# Mutating a nanobody against a clostridial peptidase M28 domain-containing protein

An arginine, directly followed by a second one, marks a loop on the surface of the target, a peptidase M28 domain-containing protein from Clostridia. A nanobody directed at this site was mutated in successive designs. All structures and effects described here were predicted by computation and judged at the binding interface; none was measured.

Target sequence: MLVAHADTVWDKYYSSDPWKAYFEEKNMMHRIHRISIDGNIIRQGGSDVWGIGADDRAGCAMLWLLRKSGHSLLVTDGEEHGQIGAHFLMSNYPDIAEEINEHNYMIQLDRRNGNDYKTYSLPVTDEFRDYIESQTSFVDAGRTSRTDIVVLCRKICGVNFSVGYCNEHTGDEYLNIDHWLNTYNTVKSLLEKEQPRFPLKTFE

Starting nanobody: QVQLVESGGGLVQVGGSLRLSCVVSGSVDKILDSGWYRQAPGKRREMVADIDKGGGTFYAGSVKGRFTISRDNAKKTSYLQMNNVKPEDTGVYYCRLDSSGGYWGQGTQVTVSS

Co-folded model of the target and the binder:
């Protein structure tokens, strides 16, 4: 199962007045949004204080390109605001929460850098880590912090892959195209194979 | 150019202690996460301990209660205190830095002898 989030840190959650929230987002869209491509790097080309939205629209682009793979796709909202969308799904749609945890494992496409993976606080197995490292060029980036898979994975292993963005949440945000493409090709290759099921580690 | 240099590795007796240091040189804007990893011959590199920007820590189950990660942001240095070492702690120890990119040190050998 593939996961990415559609929101950015600059998105506003509108109040009970949807026209007011829409109008505020539209006013932000009045700024000139330029991109600059320098070799393999995509970054903001203007003087705006906003990033290019690579966190996590880089992941969303991969989901779009892989939409015909036959694998399940999930696009969340509110990841940048404490995984609100993932929490809402798990609390309010127990049938969907069960269905996503019947998958073999979960890949989130929402990590910075180009060559690492992270499992956060999920109690994944050594077999799962061995599998990921045997199938990818990615190295383990640790266990700290949180993201959507921490909320979504209850029974299955989950992993977050680097998608090539850096300096996220700032105006200096950039996307490395070679890193993005390496992750895309890695995931595409994984999805062409029969996937083993990886349950989470059980404690006693 | 960012470089990470590990030091403090070497030979240590079973049950002994060792302190590893990782010094960051070059231009680094912000340190987000720091970590220590190890690799035994023929095995994958595994996370031993990490520490986030807020000081939150995580340890591999095999080292919890024996190893302590810490950092000194003023000195741009990460530490791994290794206590009550075991033969299975033998390997090359790498420090990792997550900043505006992911950076690795060259590694330092730790050998636990009986």
């Amino acid at each position: 199962m593939l996961v990415a989030h559609a929101d950015t840190v600059w998105d506003k959650y509108y109040s009970s007045d949807p026209w007011k929230a829409y109008f505020e987002e539209k006013n932000m869209m009045h700024r000139i949004h330029r991109i600059s491509i320098d070799g393999n790097i995509i970054r903001q080309g203007g003087s705006d204080v906003w990033g290019i939205g690579a966190d996590d629209r880089a992941g969303c682009a991969m989901l779009w390109l892989l939409r015909k793979s036959g694998h399940s796709l999930l696009v969340t909202d509110g990841e940048e605001h404490g995984q609100i969308g993932a929490h809402f799904l798990m609390s309010n749609y127990p049938d969907i929460a069960e269905e996503i945890n019947e998958h073999n494992y979960m890949i989130q496409l929402d990590r910075r850098n180009g060559n690492d993976y992270k499992t956060y606080s999920l109690p994944v197995t050594d077999e799962f880590r061995d599998y990921i490292e045997s199938q990818t060029s990615f190295v383990d980036a640790g266990r700290t912090s949180r993201t959507d898979i921490v909320v979504l994975c209850r029974k299955i292993c989950g992993v977050n892959f680097s998608v090539g963005y850096c300096n996220e949440h700032t105006g200096d945000e950039y996307l490395n195209i070679d890193h993005w493409l390496n992750t895309y090709n890695t995931v595409k290759s994984l999805l062409e194979k029969e996937q083993p099921r990886f349950p989470l580690k059980t404690f006693e | 150019q960012v470089q990470l240099v590990e030091s403090g590795g070497g030979l240590v007796q079973v049950g002994g202690s060792l302190r590893l240091s990782c010094v960051v040189s070059g231009s680094v804007d912000k340190i987000l996460d720091s970590g220590w990893y190890r690799q035994a011959p023929g095995k994958r590199r595994e996370m031993v301990a990490d520490i986030d920007k807020g000081g939150g820590t995580f340890y591999a189950g095999s080292v919890k209660g024996r190893f302590t990660i810490s950092r000194d942001n003023a000195k741009k240095t990460s530490y791994l205190q290794m206590n009550n070492v075991k033969p299975e702690d033998t390997g090359v120890y790498y420090c990792r830095l997550d900043s505006s990119g992911g950076y690795w040190g060259q590694g330092t050998q730790v050998t636990v002898s009986s």

Residues are numbered sequentially along each chain, without an antibody numbering scheme. In the starting model, the nanobody's CDR3 faced the target's Arg111, Arg112 and Asn113, while CDR2 and the framework lay along the target loop from Val139 to Thr144. Framework Arg44 reached the target's Asp126, Asp130 and Glu133. Every mutation below is in the nanobody.

## Design 1: p.Tyr59Gln

Tyr59, in CDR2, had no stable contact with the target. Replacing it with glutamine left the prediction essentially unchanged, and the starting design was retained. Gln59 also stayed clear of the target, which probably explains the indifference, although some framework contacts shifted.

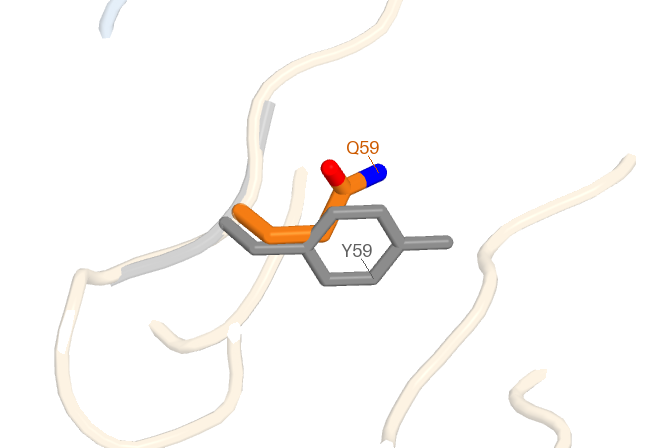
The p.Tyr59Gln site, with the old side chain in gray and the new in orange; target residues, blue in the close-ups, are too distant to appear here. The close-ups each come from a single predicted structure, whose polar contacts are dashed; some don't hold up in repeat predictions, and the text doesn't count them.

## Design 2: p.Phe58Gln and p.Arg96Glu

Phe58 in CDR2 rested against the target's Arg143. Arg96 in CDR3 formed a salt bridge with the target's Asp116, touched Ala141 and lay near the like-charged Arg111. The pair of mutations was computed to be strongly unfavorable, and no reliable binding arrangement emerged. Glutamate may have been repelled by Asp116, but its effect could not be separated from the loss of the aromatic ring.

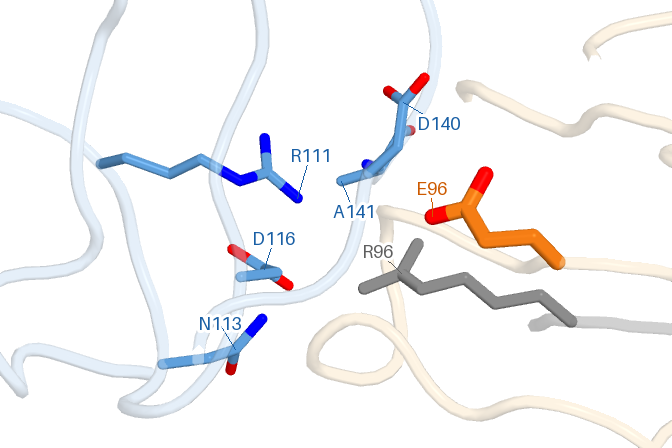
The p.Arg96Glu site with target residues Arg111, Asn113, Asp116, Asp140 and Ala141.

## Design 3: p.Tyr59Gln and p.Ser100Asn

The glutamine substitution at the noncontacting position 59 was combined with a change to CDR3 Ser100, which only grazed the target's Cys166, Asn167 and Tyr174. This design came out ahead in the prediction and became the best design so far, with both mutations carried forward.

Asn100 hydrogen-bonded to Asn167, and the backbone of neighboring Gly101 gained a hydrogen bond to the target's Asn113. Since p.Tyr59Gln alone had been neutral, the benefit probably came from asparagine, whose amide reaches farther than a serine hydroxyl.

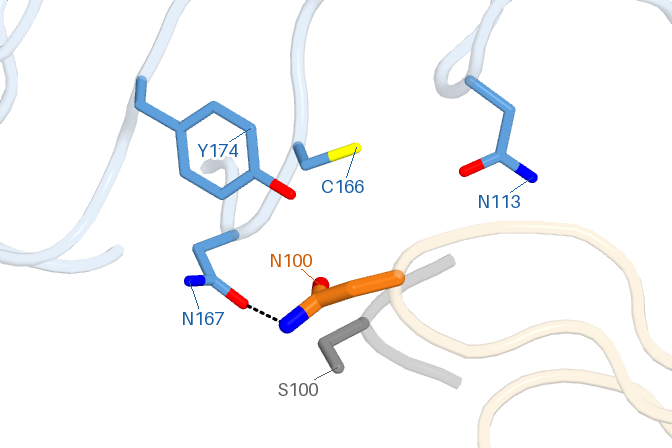
The p.Ser100Asn site with target residues Asn113, Cys166, Asn167 and Tyr174.

## Design 4: p.Ile51Leu, p.Phe58Tyr and p.Gly101Thr

In CDR2, Ile51 brushed the target's Thr144 and Phe58 lay against Arg143, while Gly101 supplied its backbone bond to Asn113. Mutating all three was computed to be unfavorable, and the changes were dropped.

Leu51 and Tyr58 kept their predecessors' contacts, but Thr101 leaned on Asn113 without the hydrogen bond. Elsewhere, the bond from Asn100 to the target's Asn167 was among the contacts lost. A branched residue in place of flexible glycine may have distorted CDR3, although no mutation was isolated.

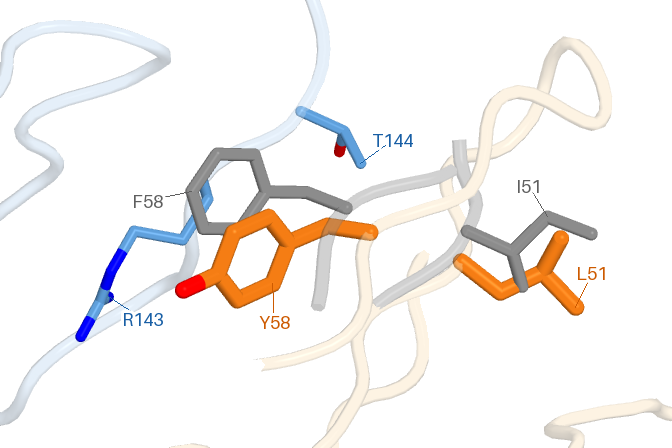
The p.Phe58Tyr and p.Ile51Leu sites with target residues Arg143 and Thr144.

## Design 5: p.Arg96Tyr

Arg96, the partner of the target's Asp116, was exchanged for a large, uncharged aromatic residue. The prediction came out about level, so design 3 remained the best design so far.

Tyr96 only skimmed the target's Arg111, Asn113 and Asp116. Losing the salt bridge may have been offset by relief of the repulsion from Arg111 and by new contacts, including a salt bridge from the nanobody's Asp33 to that arginine.

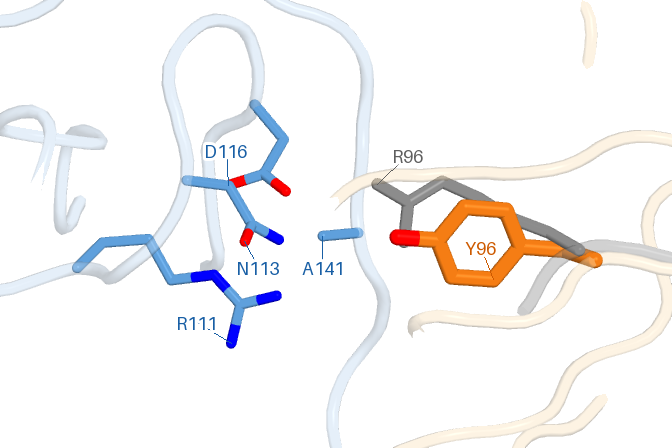
The p.Arg96Tyr site with target residues Arg111, Asn113, Asp116 and Ala141.

## Design 6: p.Asn100Thr

Asn100, hydrogen-bonded to the target's Asn167, was changed to threonine. The variant came out behind in the prediction and was set aside. Thr100 made only glancing contact with Asn167 and its surroundings, suggesting that, like serine, it was too short to engage this patch.

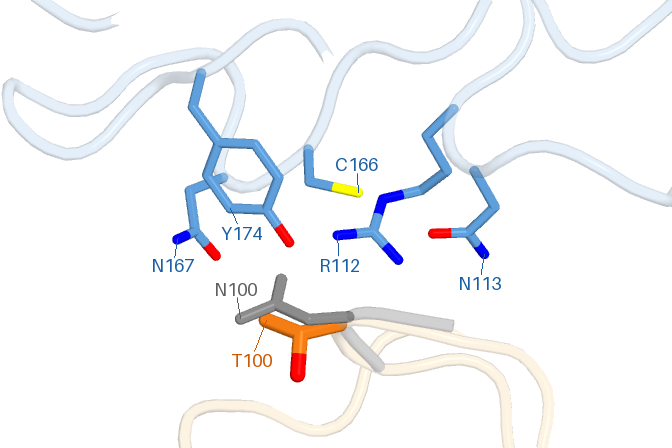
The p.Asn100Thr site with target residues Arg112, Asn113, Cys166, Asn167 and Tyr174.

## Design 7: p.Asp98Val

Asp98 in CDR3 formed salt bridges with the target's Arg111 and Arg112 and a hydrogen bond with Asn113. Valine here was computed to be unfavorable and was not kept. It scarcely reached Arg111 and Asn113, and a new backbone bond from the nanobody's Ser99 to Asn113 apparently could not replace a carboxylate set between positive charges.

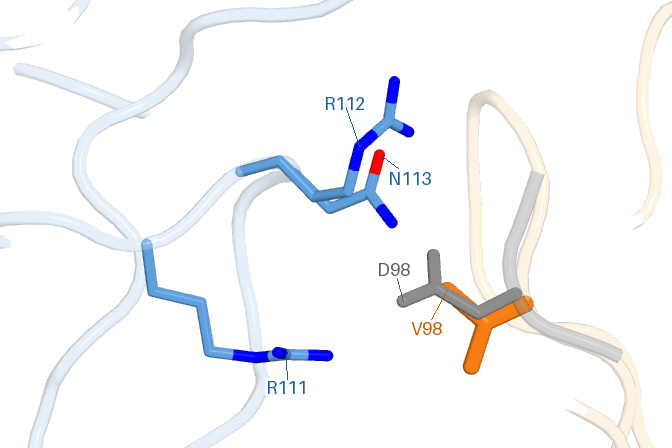
The p.Asp98Val site with target residues Arg111, Arg112 and Asn113.

## Design 8: p.Asp33Tyr, p.Phe58Tyr and p.Asp98Trp

Asp33 in CDR1 was paired with the target's Lys118, Phe58 with Arg143, and Asp98 with the arginine loop. With these mutations, the design fell far behind in the prediction and could not be placed on the target with confidence. Exchanging both acids for bulky rings plausibly removed charge complementarity and added crowding, but the individual costs were unresolved.

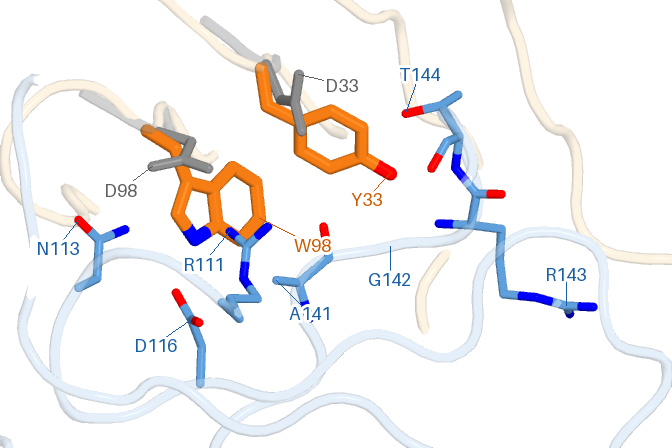
The p.Asp98Trp and p.Asp33Tyr sites, overlaid on the earlier design's pose, with target residues including Arg111, Asn113, Asp116 and Thr144.

## Design 9: p.Asp33Ser

Here Asp33, with its salt bridge to the target's Lys118, was the only residue changed. Serine was computed to be unfavorable, and aspartate stayed. Ser33 lightly touched the target's Ala141 and Thr144, and the nanobody's Asp98 lost its bridge to Arg112. Negative charge at position 33 therefore seemed to suit this basic surface.

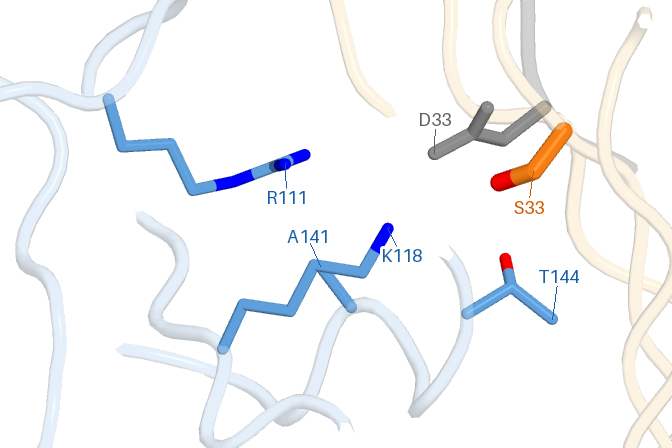
The p.Asp33Ser site with target residues Arg111, Lys118, Ala141 and Thr144.

## Design 10: p.Arg96Asn

Arg96, which spanned the target's Asp116 and Ala141, was shortened to asparagine. The mutation was computed to be strongly unfavorable, leaving no dependable model of the complex. Because uncharged tyrosine had been tolerated, lost charge alone was an unlikely explanation. The position may need a side chain large enough to fill the space.

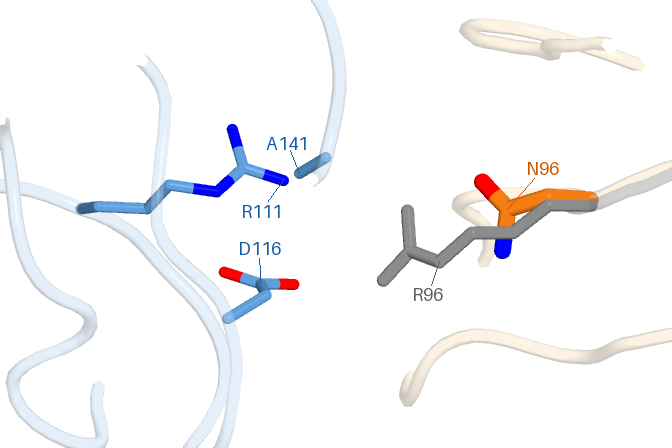
The p.Arg96Asn site, overlaid on the earlier design's pose, with target residues Arg111, Asp116 and Ala141.

## Design 11: p.Phe58Ile

The ring of Phe58, lying against the target's Arg143, gave way to a branched aliphatic side chain. This design came out behind in the prediction, and design 3 was retained. Ile58 still contacted Arg143 and added Thr144, while the nanobody's Arg44 lost its salt bridge to the target's Glu133. The local contacts did not explain the decline.

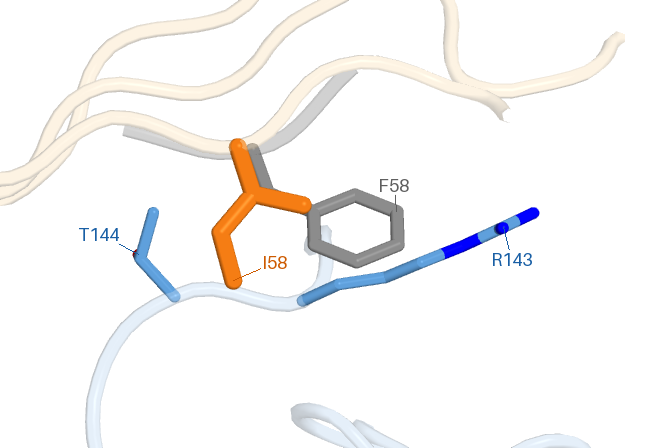
The p.Phe58Ile site with target residues Arg143 and Thr144.

## Design 12: p.Asp33Tyr and p.Arg96Val

These mutations replaced the partners of the target's Lys118 and Asp116, respectively. Together they came out far behind in the prediction, with no trustworthy docking geometry. The result fitted the earlier costs of removing the acid at position 33 and shortening residue 96, though it could not be assigned to either.

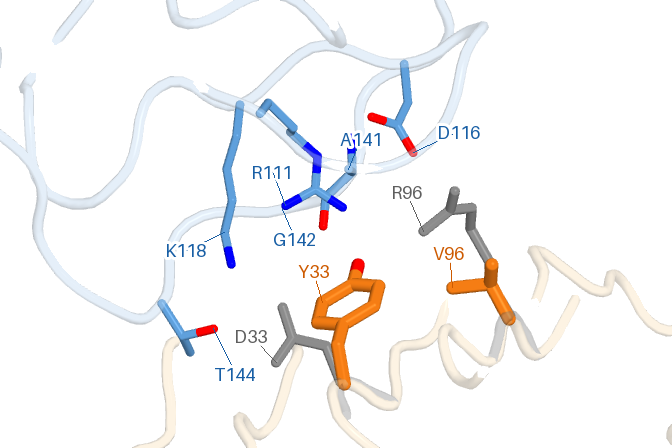
The p.Asp33Tyr and p.Arg96Val sites, overlaid on the earlier design's pose, with target residues including Arg111, Asp116, Lys118 and Ala141.

## Design 13: p.Leu32Tyr, p.Phe58Gly and p.Asn100Leu

Leu32 in CDR1 lay against the target's Arg112, Phe58 against Arg143, and Asn100 bonded to Asn167. The combination was computed to be favorable, and all three mutations passed into the new best design so far.

Tyr32 kept the Arg112 contact and also reached the target's Glu168, touching it and forming a hydrogen bond. Gly58 and Leu100 had only faint contacts. Tyrosine's added reach and hydroxyl offered a plausible explanation, but that mutation was not tested alone. Evidently, neither the ring at position 58 nor the amide at position 100 was indispensable.

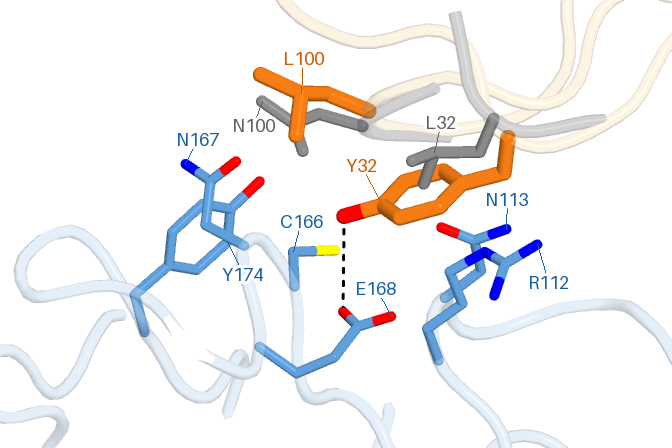
The p.Asn100Leu and p.Leu32Tyr sites with target residues including Arg112, Asn167, Glu168 and Tyr174.

## Design 14: p.Leu100Tyr

Leu100 sat loosely beside the target's Asn113, Cys166, Asn167 and Tyr174. Tyrosine came out ahead in the prediction and was carried forward.

Tyr100 settled against Asn167, probably because its broad ring could cover a surface that leucine had only grazed. Other contacts also changed and may have contributed. The nanobody's Asp50 took over the Lys118 salt bridge from Asp33, Asp52 gained a hydrogen bond to the target's Ser145, and Tyr32 no longer lay closely against Arg112 and Glu168.

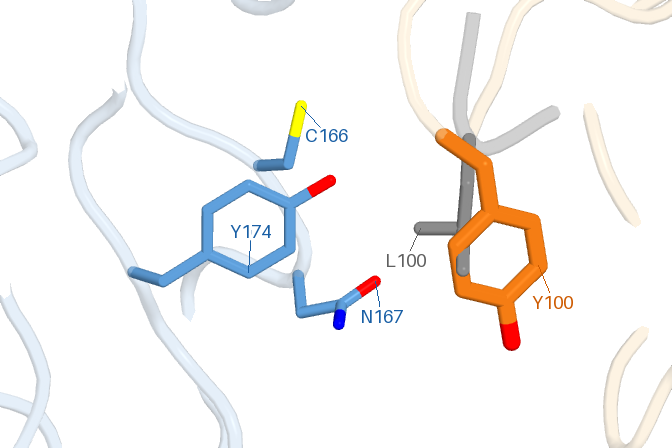
The p.Leu100Tyr site with target residues Cys166, Asn167 and Tyr174.

## Design 15: p.Asp52Tyr

Asp52 in CDR2 touched the target's Thr144 and hydrogen-bonded to Ser145. Its replacement was computed to be unfavorable and was discarded. Tyr52 contacted both residues but lacked the hydrogen bond, suggesting that a compact acceptor suited these hydroxyl-bearing side chains better than a large ring.

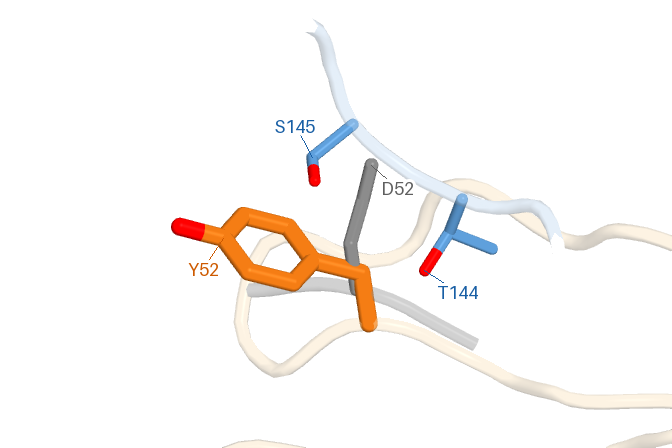
The p.Asp52Tyr site with target residues Thr144 and Ser145.

## The resulting nanobody

Design 14 was the best overall, carrying p.Leu32Tyr, p.Phe58Gly, p.Tyr59Gln and p.Ser100Tyr relative to the start. It came out far ahead of the starting design in the prediction, with a confidently modelled interface.

Final nanobody: QVQLVESGGGLVQVGGSLRLSCVVSGSVDKIYDSGWYRQAPGKRREMVADIDKGGGTGQAGSVKGRFTISRDNAKKTSYLQMNNVKPEDTGVYYCRLDSYGGYWGQGTQVTVSS

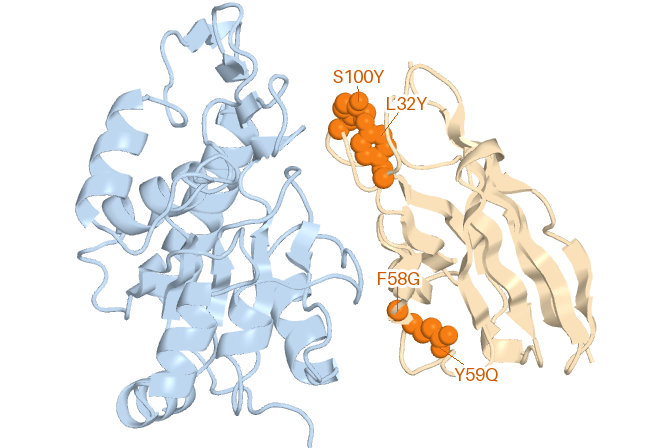
The final complex, with the target in pale blue, the nanobody in pale orange and side chains differing from the start as orange spheres.

## What the predictions favored at this site

The predictions favored acidic nanobody residues opposite the target's basic patch. In the final model, Asp98 bridged Arg111 and Arg112, Asp33 paired with Arg112, and Asp50 with Lys118. Polar groups also suited the neighboring target residues, with Asp52 bonding to Ser145 and the Gly101 backbone to Asn113.

Position 96, facing the target's Asp116, appeared to need a large side chain, either arginine or tyrosine. Position 100 did best when it engaged Asn167, through an asparagine amide or the tyrosine ring finally kept. Tyr32 and Gly58 were supported only in combination, and position 59 mattered little. Framework Tyr37, Met47 and Trp104 covered the target loop from Val139 to Arg143, and Arg44 paired with Asp130 and Glu133, although none was tested by mutation.

The predictions argued against neutral replacements for the acids at positions 33, 52 and 98, smaller residues at position 96, isoleucine at position 58 and threonine at position 100.